Scientist: The target is an HTH-type transcriptional activator from Bacillales, possibly just one domain of it.

Target sequence: MESSCQVDTALEILVGKWKHKILFQLINHDVMRFNELKRSIPGITQKMLTSQLRELEQNDIIQRQVYPQIPPKVEYSMTPYGESLKPLLDAMHSWGSNHIKHLDQLFPQTNEQ

Starting antibody Fv: VH: EVKLLESGPGLVAPSESLSITCTISGFDLSKKRMSWIRQPPGKGLEWLGVIEPDGDTDFNSLFKSRLSITRDNSKSQVFLEMDSLQTDDTAMYYCAKVKHVRGMDYWGQGTSVTVSS VL: EIVMTQSPKFMSTSIGDRVNITCKATQNIKKYVTWYQQKPGQSPQALIFLASHRFTGVPARFTGSGSGTDFTLTINNVKSEDLADYFCLQTYSTDQTFGSGTKLEIK

Predicted structure:
Amino acid sequence: MESSCQVDTALEILVGKWKHKILFQLINHDVMRFNELKRSIPGITQKMLTSQLRELEQNDIIQRQVYPQIPPKVEYSMTPYGESLKPLLDAMHSWGSNHIKHLDQLFPQTNEQ
Amino acid sequence: EVKLLESGPGLVAPSESLSITCTISGFDLSKKRMSWIRQPPGKGLEWLGVIEPDGDTDFNSLFKSRLSITRDNSKSQVFLEMDSLQTDDTAMYYCAKVKHVRGMDYWGQGTSVTVSS
Amino acid sequence: EIVMTQSPKFMSTSIGDRVNITCKATQNIKKYVTWYQQKPGQSPQALIFLASHRFTGVPARFTGSGSGTDFTLTINNVKSEDLADYFCLQTYSTDQTFGSGTKLEIK
Repeated sequence: MESSCQVDTALEILVGKWKHKILFQLINHDVMRFNELKRSIPGITQKMLTSQLRELEQNDIIQRQVYPQIPPKVEYSMTPYGESLKPLLDAMHSWGSNHIKHLDQLFPQTNEQ
Repeated sequence: EVKLLESGPGLVAPSESLSITCTISGFDLSKKRMSWIRQPPGKGLEWLGVIEPDGDTDFNSLFKSRLSITRDNSKSQVFLEMDSLQTDDTAMYYCAKVKHVRGMDYWGQGTSVTVSS
Repeated sequence: EIVMTQSPKFMSTSIGDRVNITCKATQNIKKYVTWYQQKPGQSPQALIFLASHRFTGVPARFTGSGSGTDFTLTINNVKSEDLADYFCLQTYSTDQTFGSGTKLEIK
């Protein structure tokens, strides 16, 4: 079991401010267009979103569907392979939520309560 | 658990209108694309149209002039309306959840509509 | 409009047999085909998506193959509960279209 090396591999896909936010949006909405994703992720630039989506597509995490109409409609969704990340993302979210609660119990607000 | 339940009039007179309600539980309708499909007795499936989370629609061109699809996300409901029914509109009518390029992953049990005088 | 031509319309088979059902699209739709099973008196149930991926809970004896214009649903080791109508669906365009269906009967 090569767990330490393969953890680095998983982190390469998930590290950063943007990829997990993109993935949560696509999991929750099933499909989104570029501008919908951009609006749902405050602070992301068009250039950054483009590069993040490209990287996720190159790793077979998401799929991009282009409909040849005028104007062209472009939609993004999770691949079957990409959906295998959902339990991991859920576990990370759950642990983060519990961690915040843990810190609140250690350092309760003392002023306005 | 995901559940879709169609509710319609059962019997409709020719030239009248059809209104069917799909009630959804088990997922957040405001984030999901929904479709309507019908099946005439003993025949195949006919895709009628789709509605996006934002209310944008697309319809089968054969039915486009007679169809309206709307949604009320706060009530977890999607609605099909069809005008000028004729006897060949007799069918089982289904709502279904759409999973992008994977098609309809959850279907209702359907509601039967008979058009006769 | 993308037309899905499904064949055969009717098929009679025996328990344990291998069955192939085909759909042919009027244009290249890559792998965007979904297969459905509809048992008598029931609504359709999803079997295969993206030509070859099984939906959760679908037995391994159901397999899908093909890309481009020609697609096949294969049922290995047919069982009595496989008595149903089978439909393909193209999911390549926003206005999706079904094949005309295949009725599978068990001898």

Colleague: All structures and binding effects here are computed, not measured.

Scientist: The first step is L:V33L, with H: and L: marking the antibody's heavy and light chains, each numbered sequentially. This CDR-L1 valine has no steady target contact. Does the replacement make a worse binder?

Colleague: Yes, it is predicted to bind worse, so valine stays. The variant has no reliable pose, and contacts don't explain the loss.

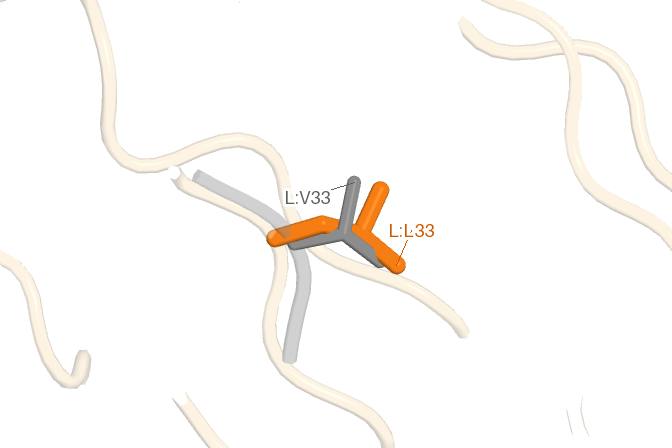
L:V33L, with no target residue near enough to draw; close-ups show old side chains in gray, new ones in orange and target residues in blue. Each close-up shows one of several predicted models, with close polar atoms joined by dashes; the text goes by what most predictions agree on, which may be fewer bonds.

Scientist: In CDR-H3, H:V98 grazes target D30. H:R102 hydrogen-bonds to the backbone of target M78 and T79, rests on P80 and forms a salt bridge with E83. Would H:V98D/H:R102M be worth keeping?

Colleague: No, predicted binding declines sharply, and the pose is uncertain. Adding an acid and removing a base may both be costly near the target's acidic residues, but their effects can't be separated.

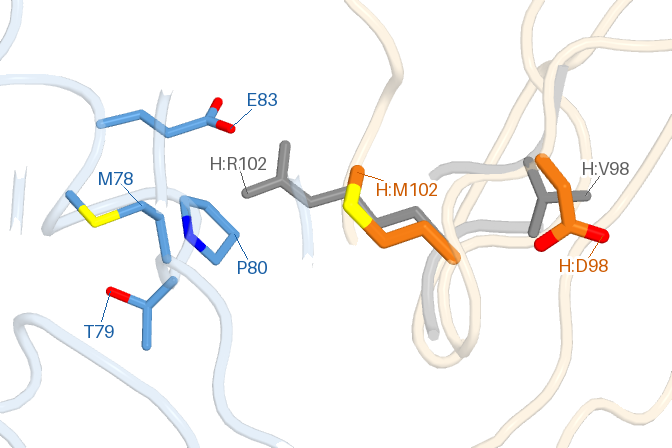
H:V98D/H:R102M laid onto the earlier design's pose, with target M78, T79, P80 and E83.

Scientist: Does H:V98T/L:F49D improve complementarity? The valine brushes target D30, and the framework phenylalanine lies against target P80.

Colleague: No, predicted binding is about unchanged, and neither is adopted. Threonine still brushes D30, while aspartate hardly reaches P80. H:R33 gains a salt bridge to target E36 as H:K99 loses one to D30, so gains and losses may cancel.

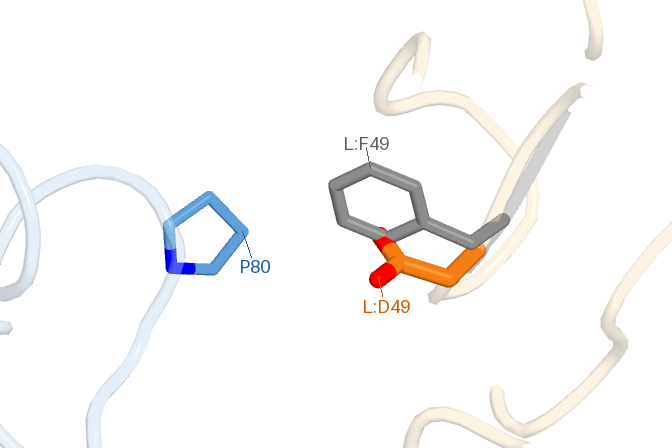
L:F49D beside target P80.

Scientist: L:S93, in CDR-L3, only skims target Y67. Is the binder worse after L:S93Y?

Colleague: Yes, modelled binding is weaker, so serine stays. The ring might crowd this spot, but without a dependable pose that is a guess.

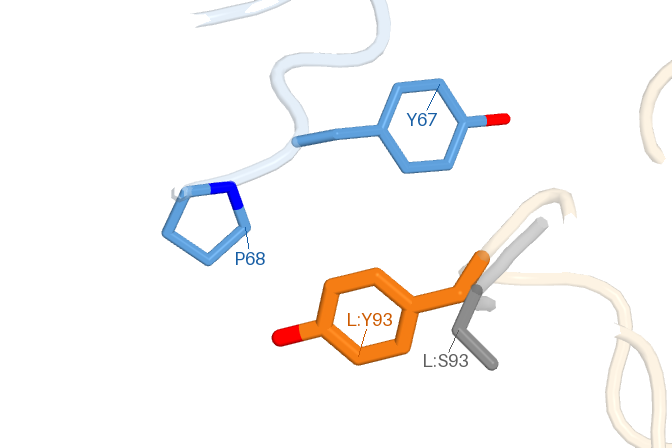
L:S93Y laid onto the earlier design's pose, with target Y67 and P68.

Scientist: L:Y32, in CDR-L1, leans on Q65 in a target strand and hydrogen-bonds to it. Would L:Y32H be worth keeping?

Colleague: Yes, predicted binding improves, making this the best design so far. Histidine keeps the hydrogen bond but gives up the packing. The smaller ring may fit more easily here, though the contacts show no clear gain.

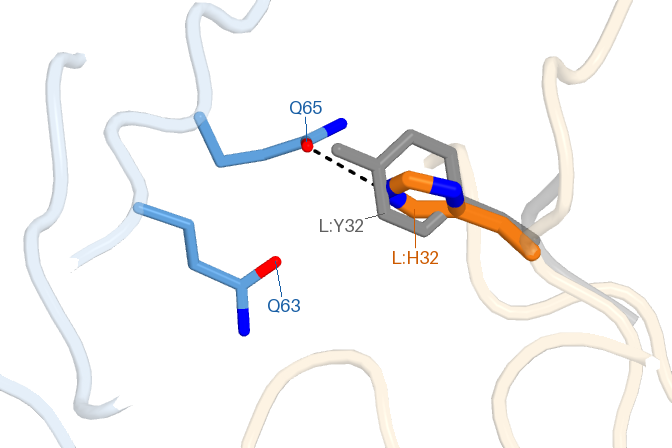
L:Y32H with target Q63 and Q65.

Scientist: L:L50, in CDR-L2, sits against P80 on a target helix. Does L:L50N improve the fit?

Colleague: No, computed binding worsens, and leucine stays. Asparagine leaves P80 and only brushes target Q63 and Q65, while H:R102 also loses its packing on P80. The proline ring probably prefers a nonpolar neighbor.

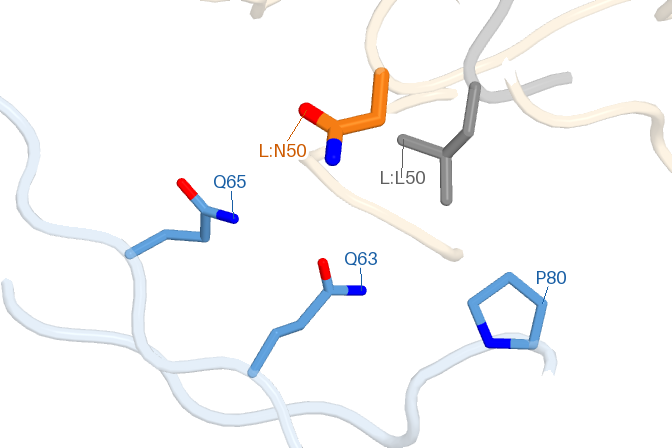
L:L50N with target Q63, Q65 and P80.

Scientist: L:T94, in CDR-L3, makes glancing contact with target Y67, Q69 and K73. Does L:T94N bind worse than the best design so far?

Colleague: Yes, the prediction is worse, so threonine stays. Yet asparagine settles against Y67 and hydrogen-bonds to Q69 and K73. Those contacts don't explain the decline; perhaps the new bonds fail to repay the cost of displacing water.

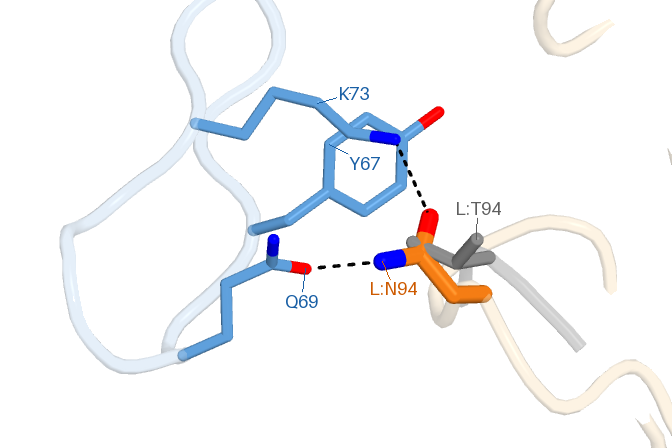
L:T94N with target Y67, Q69 and K73.

Scientist: H:R33, in CDR-H1, forms a salt bridge with target E75, and L:L50 covers target P80. Would H:R33V/L:L50F be worth adopting?

Colleague: No, expected binding declines. Phenylalanine contacts both P80 and target Q63, but valine merely grazes target V31, and H:H100 loses its hold on V31 and E75. Leaving E75 without these partners is a plausible cause, though neither replacement is isolated.

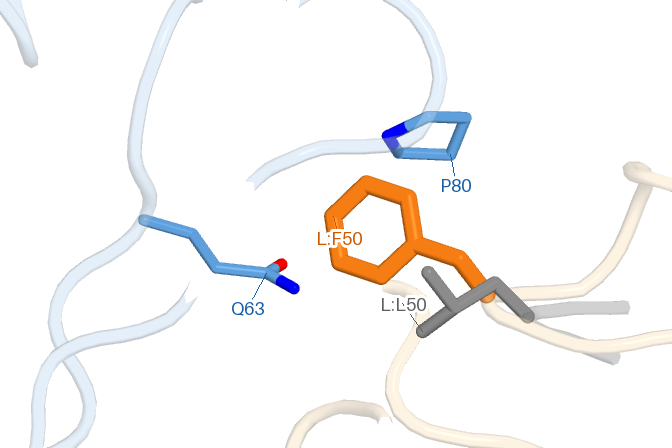
L:L50F with target Q63 and P80.

Scientist: Does H:R102Y/L:S93G improve complementarity? The arginine still engages target M78, T79, P80 and E83, and the serine skims target Y67.

Colleague: No, modelled binding worsens, and both are dropped. Tyrosine keeps the backbone hydrogen bonds but loses the P80 packing and E83 salt bridge, and H:K99 loses its bridge to target D30. Glycine still skims Y67. The lost charge pairs may matter, but glycine could also loosen its loop.

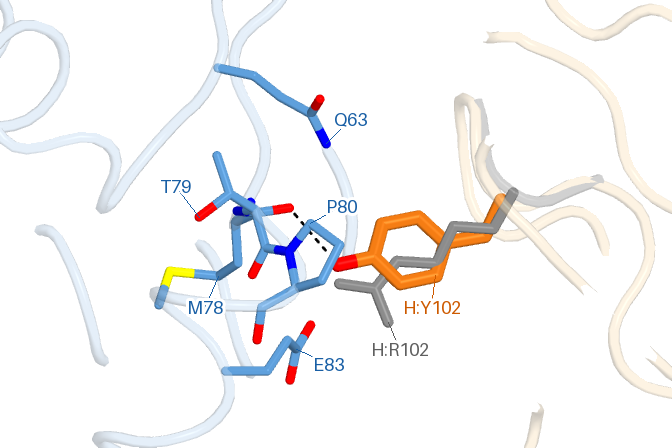
H:R102Y with target Q63, M78, T79, P80 and E83.

Scientist: H:V101, in CDR-H3, rests against target Q65. Does H:V101L leave us with a worse binder?

Colleague: No, it is predicted to bind better and becomes the best design so far. Leucine spans target Q63, Q65 and S77, so its extra reach probably covers the strands more fully. H:E52 also gains a salt bridge to target R33.

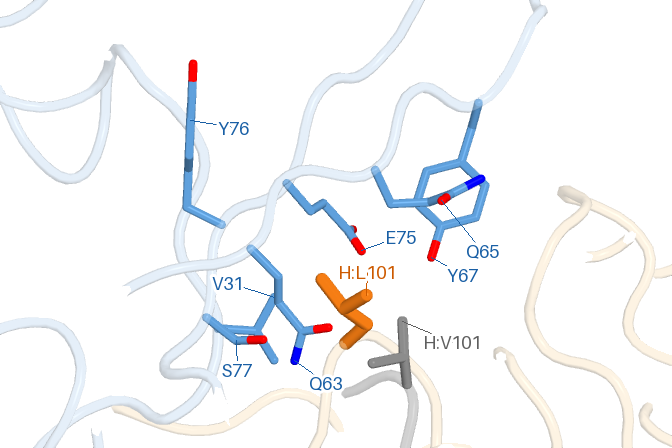
H:V101L with target residues including Q63, Q65 and S77.

Scientist: H:R33 now lies against target V31, hydrogen-bonds to its backbone and pairs with E36 and E75, though it sits near the target's own R33. Would H:R33P be worth keeping?

Colleague: No, predicted binding falls steeply, with no trustworthy pose. Proline can supply neither the charge nor the hydrogen bond, and it may distort the backbone.

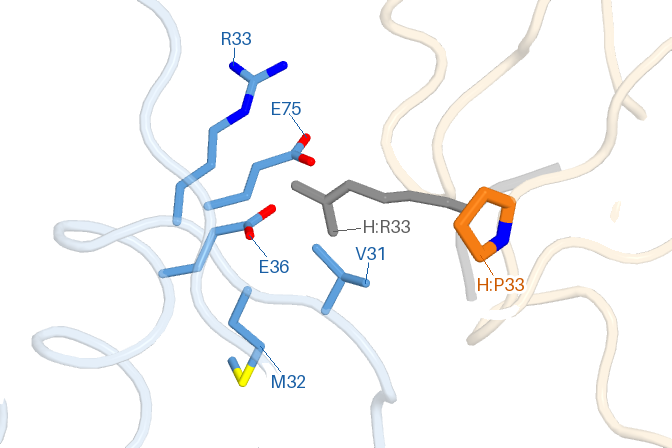
H:R33P with target V31, R33, E36 and E75.

Scientist: L:H32 hydrogen-bonds to target Q65. Does going back with L:H32Y improve the fit?

Colleague: No, computed binding is far worse, so histidine stays at this step. Tyrosine keeps that bond, but H:E52 loses its salt bridge to target R33. That distant change may contribute; the local contacts don't explain so large a drop.

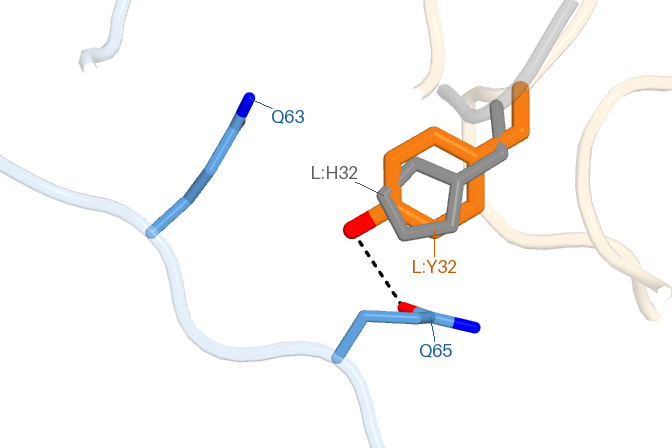
L:H32Y with target Q63 and Q65.

Scientist: Take H:R33Y/L:H32Y, replacing the arginine that engages target V31, E36 and E75 and the histidine bonded to Q65. Is the binder worse?

Colleague: No, it is predicted to bind better, and both enter the best design so far. H:Y33 lies across V31 and E75 and hydrogen-bonds to E75. L:Y32 packs and bonds with Q65, and the L:T91 backbone gains a hydrogen bond to target Y67. Only H:R33Y separates this from the previous variant, so it earns the credit in this setting. Tyrosine probably satisfies E75 without bringing a positive charge near target R33.

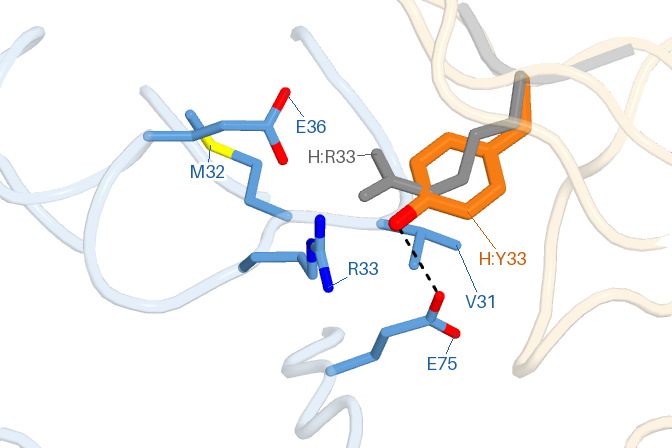
H:R33Y with target V31, R33, E36 and E75.

Scientist: H:Y33 holds target V31 and E75. H:D58, in CDR-H2, hydrogen-bonds to target Q69 and forms a salt bridge with K73. Would H:Y33V/H:D58K be worth keeping?

Colleague: No, expected binding declines greatly. The pose shifts, and neither new residue keeps a steady contact. Valine is probably too short, and K73 may repel lysine, but the blame can't be divided.

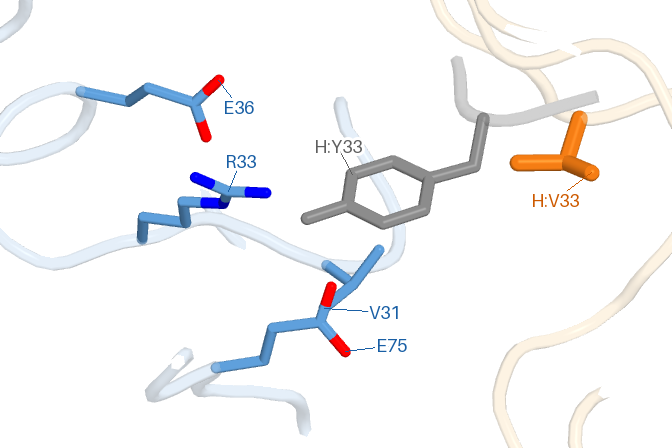
H:Y33V with target V31, R33, E36 and E75.

Scientist: Does H:D58S alone improve complementarity where the aspartate meets target Q69 and K73?

Colleague: No, predicted binding is much worse, so aspartate stays. Serine hydrogen-bonds to K73 but loses the salt bridge and the Q69 bond, which suggests this site needs the acid's charge and reach.

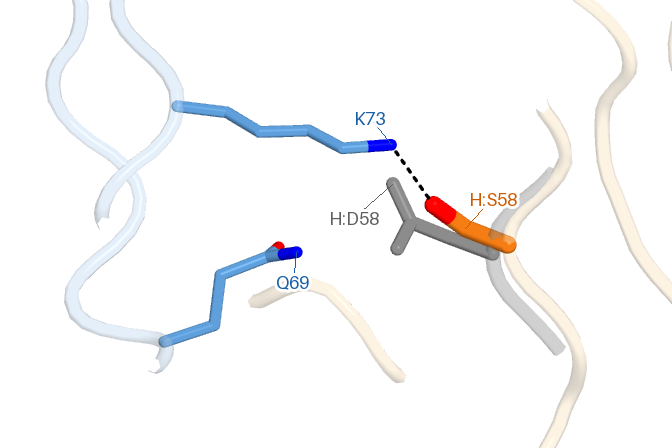
H:D58S with target Q69 and K73.

Scientist: Which design is best overall?

Colleague: The one carrying H:R33Y/H:V101L, with L:Y32 restored. It is predicted to bind far better than the start, and its modelled interface is confident.

Final sequence: VH: EVKLLESGPGLVAPSESLSITCTISGFDLSKKYMSWIRQPPGKGLEWLGVIEPDGDTDFNSLFKSRLSITRDNSKSQVFLEMDSLQTDDTAMYYCAKVKHLRGMDYWGQGTSVTVSS VL: EIVMTQSPKFMSTSIGDRVNITCKATQNIKKYVTWYQQKPGQSPQALIFLASHRFTGVPARFTGSGSGTDFTLTINNVKSEDLADYFCLQTYSTDQTFGSGTKLEIK

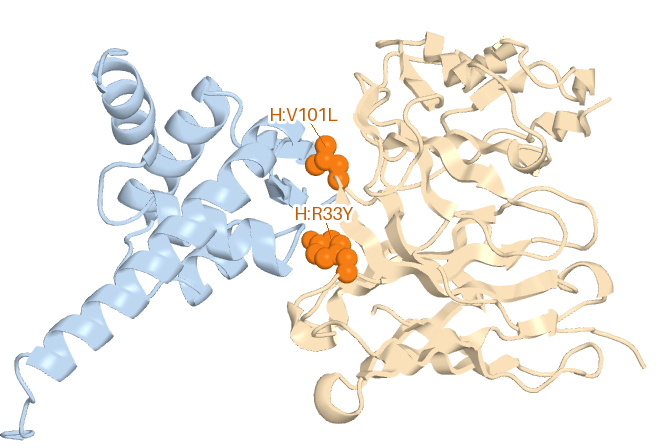
The final complex, with the target in pale blue, the binder in pale orange and side chains that differ from the start as orange spheres.

Scientist: So what does this target want from a binder?

Colleague: The predictions favor tyrosine at H:33, covering target V31 and bonding to E75, and leucine at H:101, which ends up against Q63. They favor aspartate at H:58 for target Q69 and K73, with H:E52 and H:D56 also pairing with the target's R33 and K73. Lysines H:K32, H:K97 and H:K99 meet target D30. H:R102 finishes against target Y67 and E75, having left its earlier site by E83.

On the light chain, L:F49, L:L50 and L:H53 surround target P80, with leucine preferred over asparagine at L:50. L:32 offers a hydrogen bond to target Q65, and whether histidine or tyrosine serves better may depend on the surrounding residues.

The predictions argue against proline at H:33, losing the acid at H:58, and the larger residues tried at L:33, L:93 and L:94. Valine at H:33 and uncharged residues at H:102 also look unpromising, though those appear only alongside other replacements.